# Side-chain replacements in a nanobody against a Jannaschia DUF4387 protein

The target is a DUF4387 domain-containing protein from Jannaschia, possibly a single domain of it.

Target sequence: MSELGQIVERIRSKNAGPFWITIDIFCNADGYERVVVIPTEVFAERLRASGLKRFDLPELNVVKISLPRPQIQGSARDRDMHGAALANVLTGMPVL

Starting nanobody, numbered sequentially along the chain: QVQLVETGGGLVQPGGSLRLSCAASGFTISKKVMGWARQVPGKGLEWVSYIKPSGTTGYQDSVKGRFTISRDNAKSTVYLQMNSLKPEDTAVYYCATSDLGPGFPAGMDSWGQGTQVTVSS

In silico complex, binder last:
Amino acid sequence: MSELGQIVERIRSKNAGPFWITIDIFCNADGYERVVVIPTEVFAERLRASGLKRFDLPELNVVKISLPRPQIQGSARDRDMHGAALANVLTGMPVL
Amino acid sequence: QVQLVETGGGLVQPGGSLRLSCAASGFTISKKVMGWARQVPGKGLEWVSYIKPSGTTGYQDSVKGRFTISRDNAKSTVYLQMNSLKPEDTAVYYCATSDLGPGFPAGMDSWGQGTQVTVSS
């Protein structure tokens, strides 16, 4: 069993304007073949997110994930959910 | 860094026209997917139009034939020509771009502050 961070080249996450958080999973060709078959709901459960959108970019060996920012602006939860921290959550995700 | 600034919004009567501009800085617009989305009152964010580096365009069905996206690479500006405007087009319009690939609007990484368009008698 491997962690996602051991399979991929890097994971980048950030706040994307007022509506979204975006996460880019950069792979080499072998890593991409392992990541692209992971069901979208596995990412959603790991991130504890609803409304997640997924984009597979095979020309770049990237899986891109976007999720809505929390509805309650300025809450303690919104302040604690920094976009960059979500890359770390995915980095430790187990992959078969 | 990357900046997007929308202008050209305003109040217009039904059937009228507006042209929105999105001035971009910090990147080369011809190398990125550029697009427009709108926040409609009482509804969520919805996509409007995009233009790919190839020049390929896409439009939401409700705006096809009325709206035209274009770009001027020399001016680093993307446009949305809006004709035959209807009250349902009332929204805050945002310009957006993505670092990697298409994914509009959920996949867009950089967004402007928006410009208000109001279509009312």

Every structure and effect on binding described here comes from prediction, and none has been measured.

## Ser98→Met

Ser98, in the nanobody's CDR3 loop, only grazes target Lys64. The methionine variant is a poorer predicted binder than the starting design, which remains the incumbent. No reliable pose emerges for it. The longer side chain may not fit here, although such a faint original contact explains little.

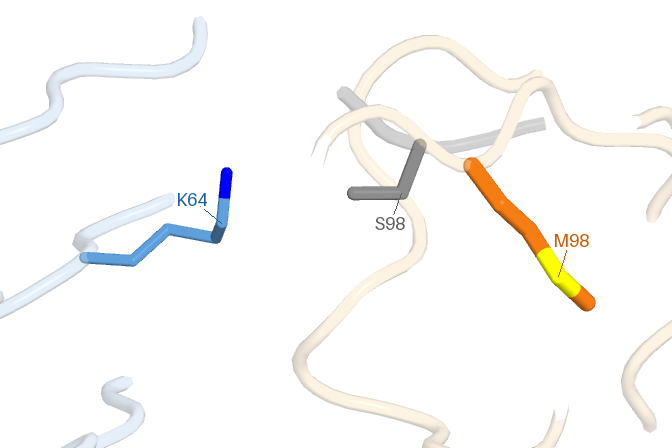
Ser98→Met beside target Lys64, with the old side chain in gray, the new one in orange and target residues in blue. Here and below, any dashes link polar atoms that lie close in one sampled model; the text counts only contacts that most of the models share.

## Ala106→Ser

CDR3 residue Ala106 rests against target Trp20, Lys53 and Phe55, and makes a backbone hydrogen bond to target Ser66. The predicted effect of serine is neutral, and alanine stays. Ser106 keeps the hydrogen bond and the Trp20 contact while losing the other two. Its similar size probably lets the backbone sit much as before.

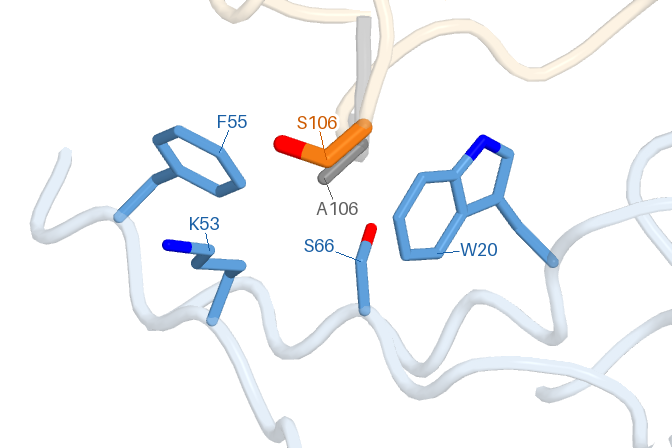
Ala106→Ser with target Trp20, Lys53, Phe55 and Ser66.

## Asp99→Leu and Asp109→Lys

Both aspartates belong to CDR3. Asp99 forms salt bridges with target Arg12 and Lys14. Asp109 pairs with target Lys64, hydrogen-bonds to Thr22 and lies against Lys14, close to the like charge of Asp24.

The double replacement is computed to be unfavorable and is dropped. The variant has no dependable placement on the target. Removing two negative charges and adding a positive one probably suits this basic patch badly, though the two effects cannot be separated.

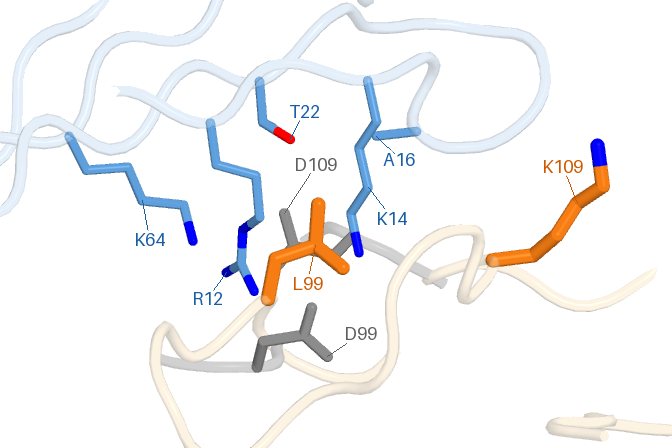
Asp99→Leu and Asp109→Lys laid onto the earlier design's pose, with target Arg12, Lys14, Thr22 and Lys64.

## Asp109→Tyr

Here Asp109 changes alone, giving up the carboxylate that pairs with target Lys64 beside Thr22 and Lys14. Tyrosine is predicted to destabilize the complex, so aspartate is retained. The binding geometry becomes uncertain. Any relief from repulsion by target Asp24 apparently fails to make up for the lost salt bridge and the added bulk.

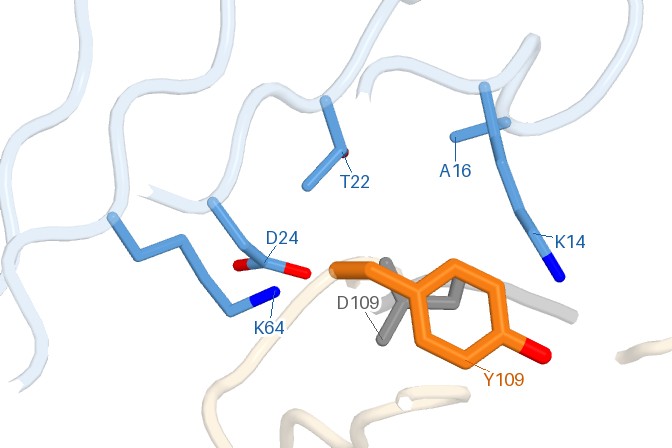
Asp109→Tyr among target Lys14, Thr22, Asp24 and Lys64.

## Pro102→Val

Pro102 in CDR3 lightly brushes target Phe55 and Leu57, two hydrophobic strand residues. The valine variant is a better predicted binder and becomes the incumbent.

Val102 sits firmly against both residues and also reaches target Lys64. Nearby, binder Leu100 trades its contact with target Phe26 for one with Leu57. The closer packing may help, but the benefit could also come from removing proline's backbone constraint and letting the loop settle.

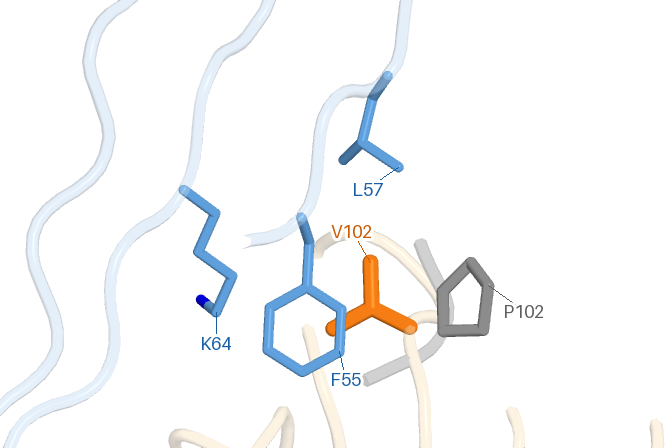
Pro102→Val with target Phe55, Leu57 and Lys64.

## Gly58→Arg and Ala106→Gly

Gly58, in CDR2, has no persistent contact with the target. In the incumbent, Ala106 touches target Trp20 and Lys53 and keeps its backbone bond to Ser66.

The predicted effect is strongly negative, and neither replacement is kept. No convincing complex is obtained. Glycine at 106 removes the methyl group and may loosen the loop, but the arginine could also be responsible, in a way the contacts do not reveal.

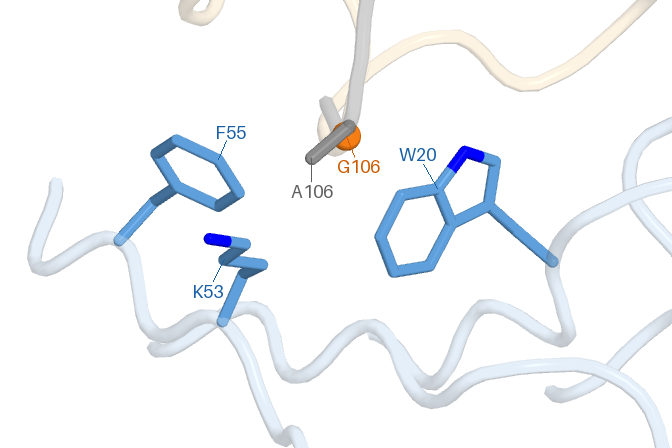
Ala106→Gly with target Trp20, Lys53 and Phe55.

## Pro105→Val and Ala106→Leu

In CDR3, Pro105 skims target Trp20, while Ala106 is tucked against Trp20 and Lys53. This variant is a much poorer predicted binder, leaving the incumbent unchanged. Its position on the target is unresolved. Leucine may be too large where the backbone comes close enough to bond with target Ser66, although a contribution from Val105 cannot be excluded.

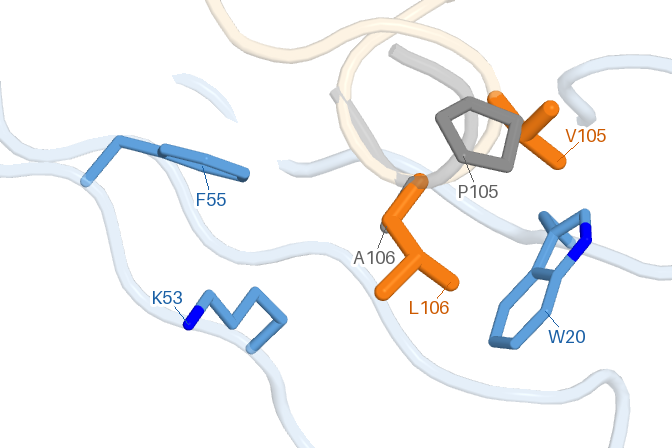
Pro105→Val and Ala106→Leu beside target Trp20, Lys53 and Phe55.

## Gly107→Tyr

CDR3 residue Gly107 makes only glancing contact with target Phe55, Lys64 and Ser66. Tyrosine is computed to be highly unfavorable, and glycine stays. The variant finds no well-defined pose. With the loop running so near the target's strands, there may be no room for a ring, or the backbone may need a conformation that glycine adopts most easily.

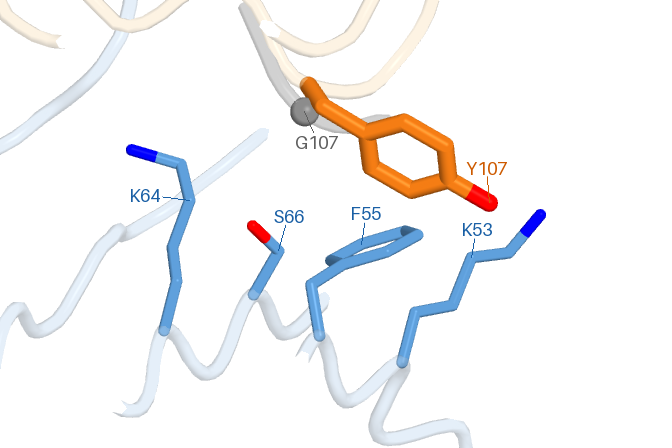
Gly107→Tyr with target Lys53, Phe55, Lys64 and Ser66.

## Ala106→Tyr and Asp109→Tyr

Ala106 lies against target Trp20 and Lys53. In the incumbent, Asp109 has a backbone hydrogen bond to target Lys14, contacts with Lys14 and Thr22, and its salt bridge to Lys64.

The two tyrosines are predicted to destabilize the complex severely and are discarded. No trustworthy pose remains. Tyr109 alone was already unfavorable in the starting design, so this result does not establish how much crowding at 106 adds.

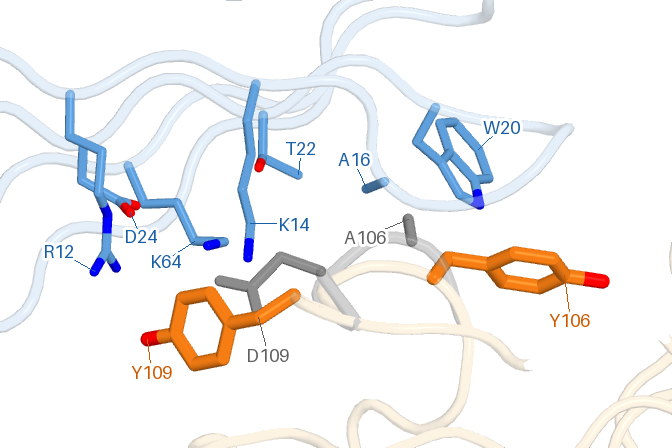
Ala106→Tyr and Asp109→Tyr laid onto the earlier design's pose, with target Lys14, Trp20, Thr22 and Lys64.

## Asp109→Thr

Threonine offers a small, polar, uncharged side chain where Asp109 sits among target Lys14, Thr22 and Lys64. The predicted effect is strongly negative, so aspartate remains. The nanobody can no longer be placed reliably. Since threonine is close to aspartate in size, the missing charge is a likelier cause than bulk, though branching next to the backbone may also matter.

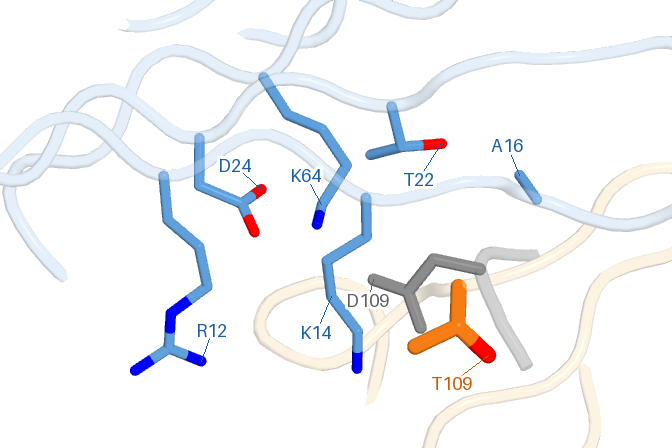
Asp109→Thr with target Arg12, Lys14, Thr22, Asp24 and Lys64.

## Val102→Glu

Val102 lies against target Phe55, Leu57 and Lys64. Glutamate leaves predicted binding essentially unchanged, and the incumbent keeps valine. Glu102 retains only the Leu57 contact. That so much packing can go without a clear cost suggests the earlier gain owed more to the departure of proline than to valine's hydrophobic surface.

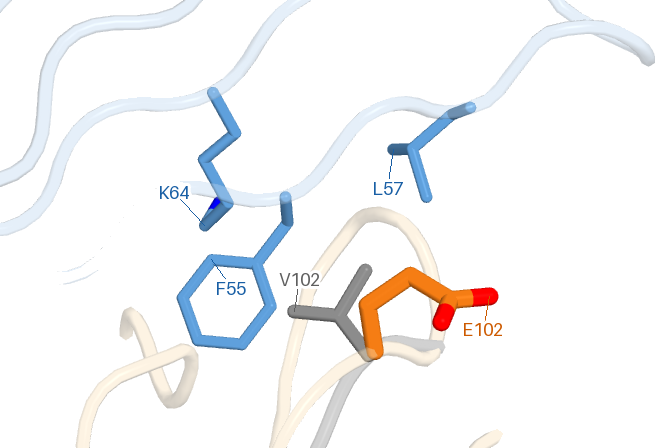
Val102→Glu beside target Phe55, Leu57 and Lys64.

## Ala106→Glu and Met108→Leu

Ala106 contacts target Trp20 and Lys53, and Met108, also in CDR3, just reaches target Ala16, Trp20 and Thr22. The pair makes a poorer predicted binder and is not carried forward. Its pose is uncertain, so there is no evidence of Glu106 pairing with target Lys53. Glutamate may be too long for this site, or the branched Leu108 may disturb the loop.

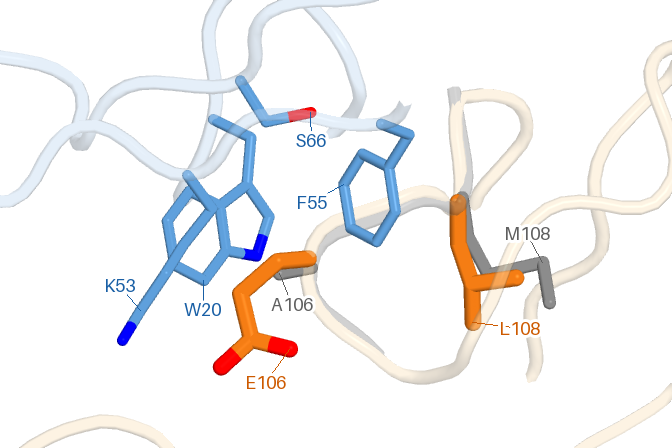
Ala106→Glu and Met108→Leu with target Trp20, Lys53, Phe55 and Ser66.

## Asp109→Glu

This replacement lengthens by one methylene the side chain that pairs with target Lys64 and touches Lys14 and Thr22. The predicted effect is neutral, and Asp109 stays.

Glu109 preserves the salt bridge and still lies against Lys14, near target Asp24. It loses the Thr22 contact and the backbone bond to Lys14, while binder Gly107 gains a backbone bond to Lys64. Negative charge appears to matter more here than exact length.

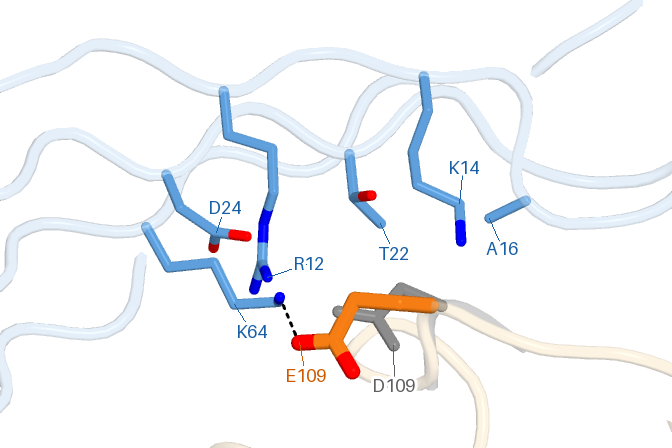
Asp109→Glu with target Arg12, Lys14, Thr22, Asp24 and Lys64.

## Asp109→Ile

Isoleucine puts a branched hydrocarbon in place of the carboxylate facing target Lys14, Thr22 and Lys64. It is computed to be very unfavorable and is set aside. No consistent binding mode is found. Isoleucine cannot pair with lysine, and together the variants at 109 suggest that this site needs an acid.

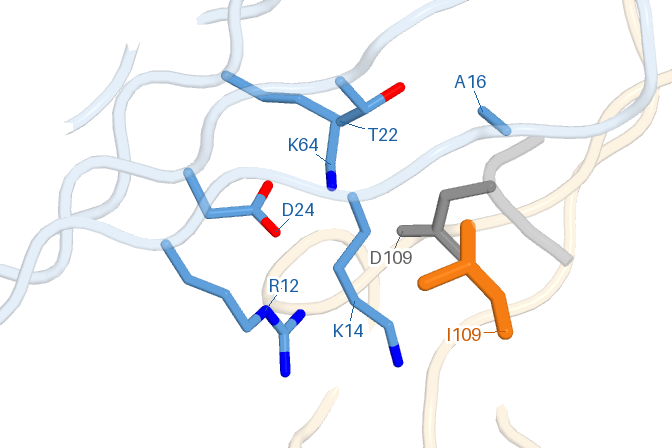
Asp109→Ile among target Arg12, Lys14, Thr22, Asp24 and Lys64.

## Phe104→Glu and Pro105→Leu

In CDR3, Phe104 has no lasting contact with the target, and Pro105 only brushes target Trp20. Together the replacements are predicted to stabilize the complex, and this variant becomes the incumbent.

Glu104 now lies against target Phe55, and Leu105 makes a backbone hydrogen bond to target Trp20, while binder Val102 loses its Lys64 contact. Replacing proline frees a backbone NH and may let the loop approach differently, and glutamate may suit the surroundings of target Lys53. Neither replacement is tested alone, so the gain belongs to the pair.

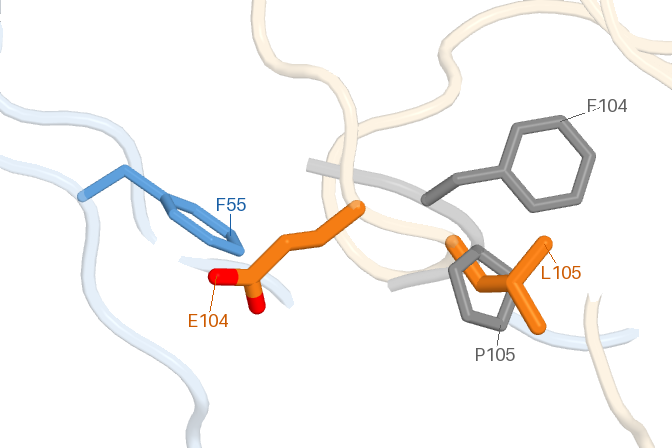
Phe104→Glu and Pro105→Leu with target Phe55.

## Leu100→Phe

CDR3 residue Leu100 nestles against target Asp24 and Leu57 on the strands and Leu60 in a helix. Phenylalanine is computed to make no appreciable difference, so leucine is retained. Phe100 keeps all three contacts and adds target Phe26. This largely hydrophobic patch seems to accept either side chain without rewarding the larger one.

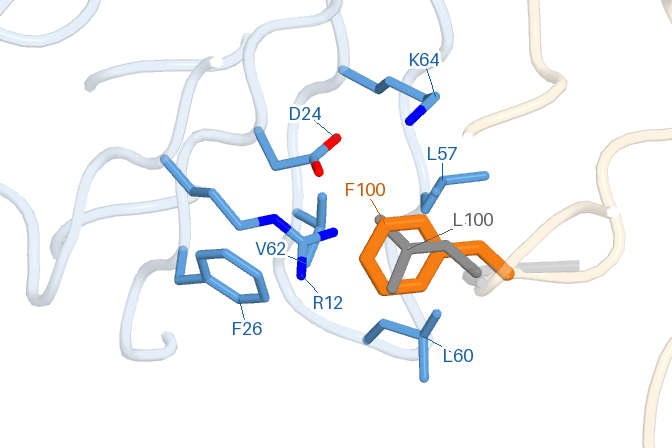
Leu100→Phe with target Asp24, Phe26, Leu57, Leu60 and Val62.

## Ser110→Trp

Ser110, at the end of CDR3, makes only slight contact with target Lys14. The tryptophan variant is a much better predicted binder and takes over as the incumbent.

Trp110 rests against Lys14, and neighboring binder Asp109 gains a salt bridge to target Arg12 and a hydrogen bond to Thr22. An indole ring can cover lysine's hydrocarbon stem and interact favorably with its charge. That packing, along with a better-seated Asp109, plausibly accounts for the gain.

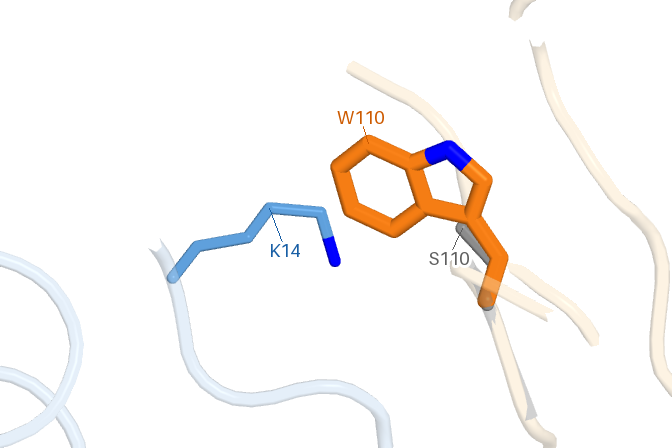
Ser110→Trp beside target Lys14.

## The final design

The best design overall carries Pro102→Val, Phe104→Glu, Pro105→Leu and Ser110→Trp. It is a much better predicted binder than the starting nanobody, and its interface is modelled with confidence.

Final sequence: QVQLVETGGGLVQPGGSLRLSCAASGFTISKKVMGWARQVPGKGLEWVSYIKPSGTTGYQDSVKGRFTISRDNAKSTVYLQMNSLKPEDTAVYYCATSDLGVGELAGMDWWGQGTQVTVSS

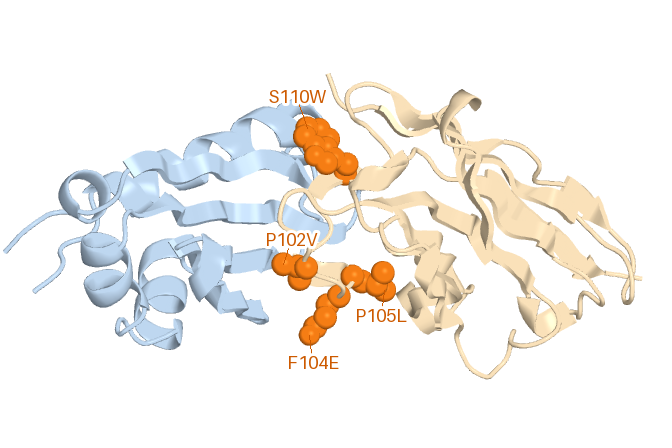
The whole final complex, with the target in pale blue, the binder in pale orange and the side chains that differ from the start as orange spheres.

## What this target wants from a binder

The predictions favor a CDR3 spread across the target's strands, with acids facing the basic patch. Binder position 109 needs aspartate or glutamate to pair with target Lys64. In the final design, Asp109 and Asp99 both also pair with target Arg12. Tryptophan at binder position 110, against target Lys14, gives the largest predicted gain.

Along the loop, the predictions favor leucine or phenylalanine at binder position 100, against target Leu57 and Leu60, and valine or glutamate over proline at 102. Binder Glu104 and Leu105 are favored as a pair: in the final complex, the first forms a salt bridge with target Lys53 and the second a backbone bond to Trp20. Alanine or serine suits binder position 106, whose backbone bonds to target Ser66.

The framework also forms part of the interface, though it is never varied. Binder Gln39, Leu45, Tyr94 and Trp111 surround target Phe19, and Trp111 also touches Trp20.

The predictions argue against removing the negative charge at binder position 109, putting tyrosine in place of Gly107, or lengthening Ser98 to methionine. Larger residues or glycine at 106 also look risky, although they appear only alongside other replacements.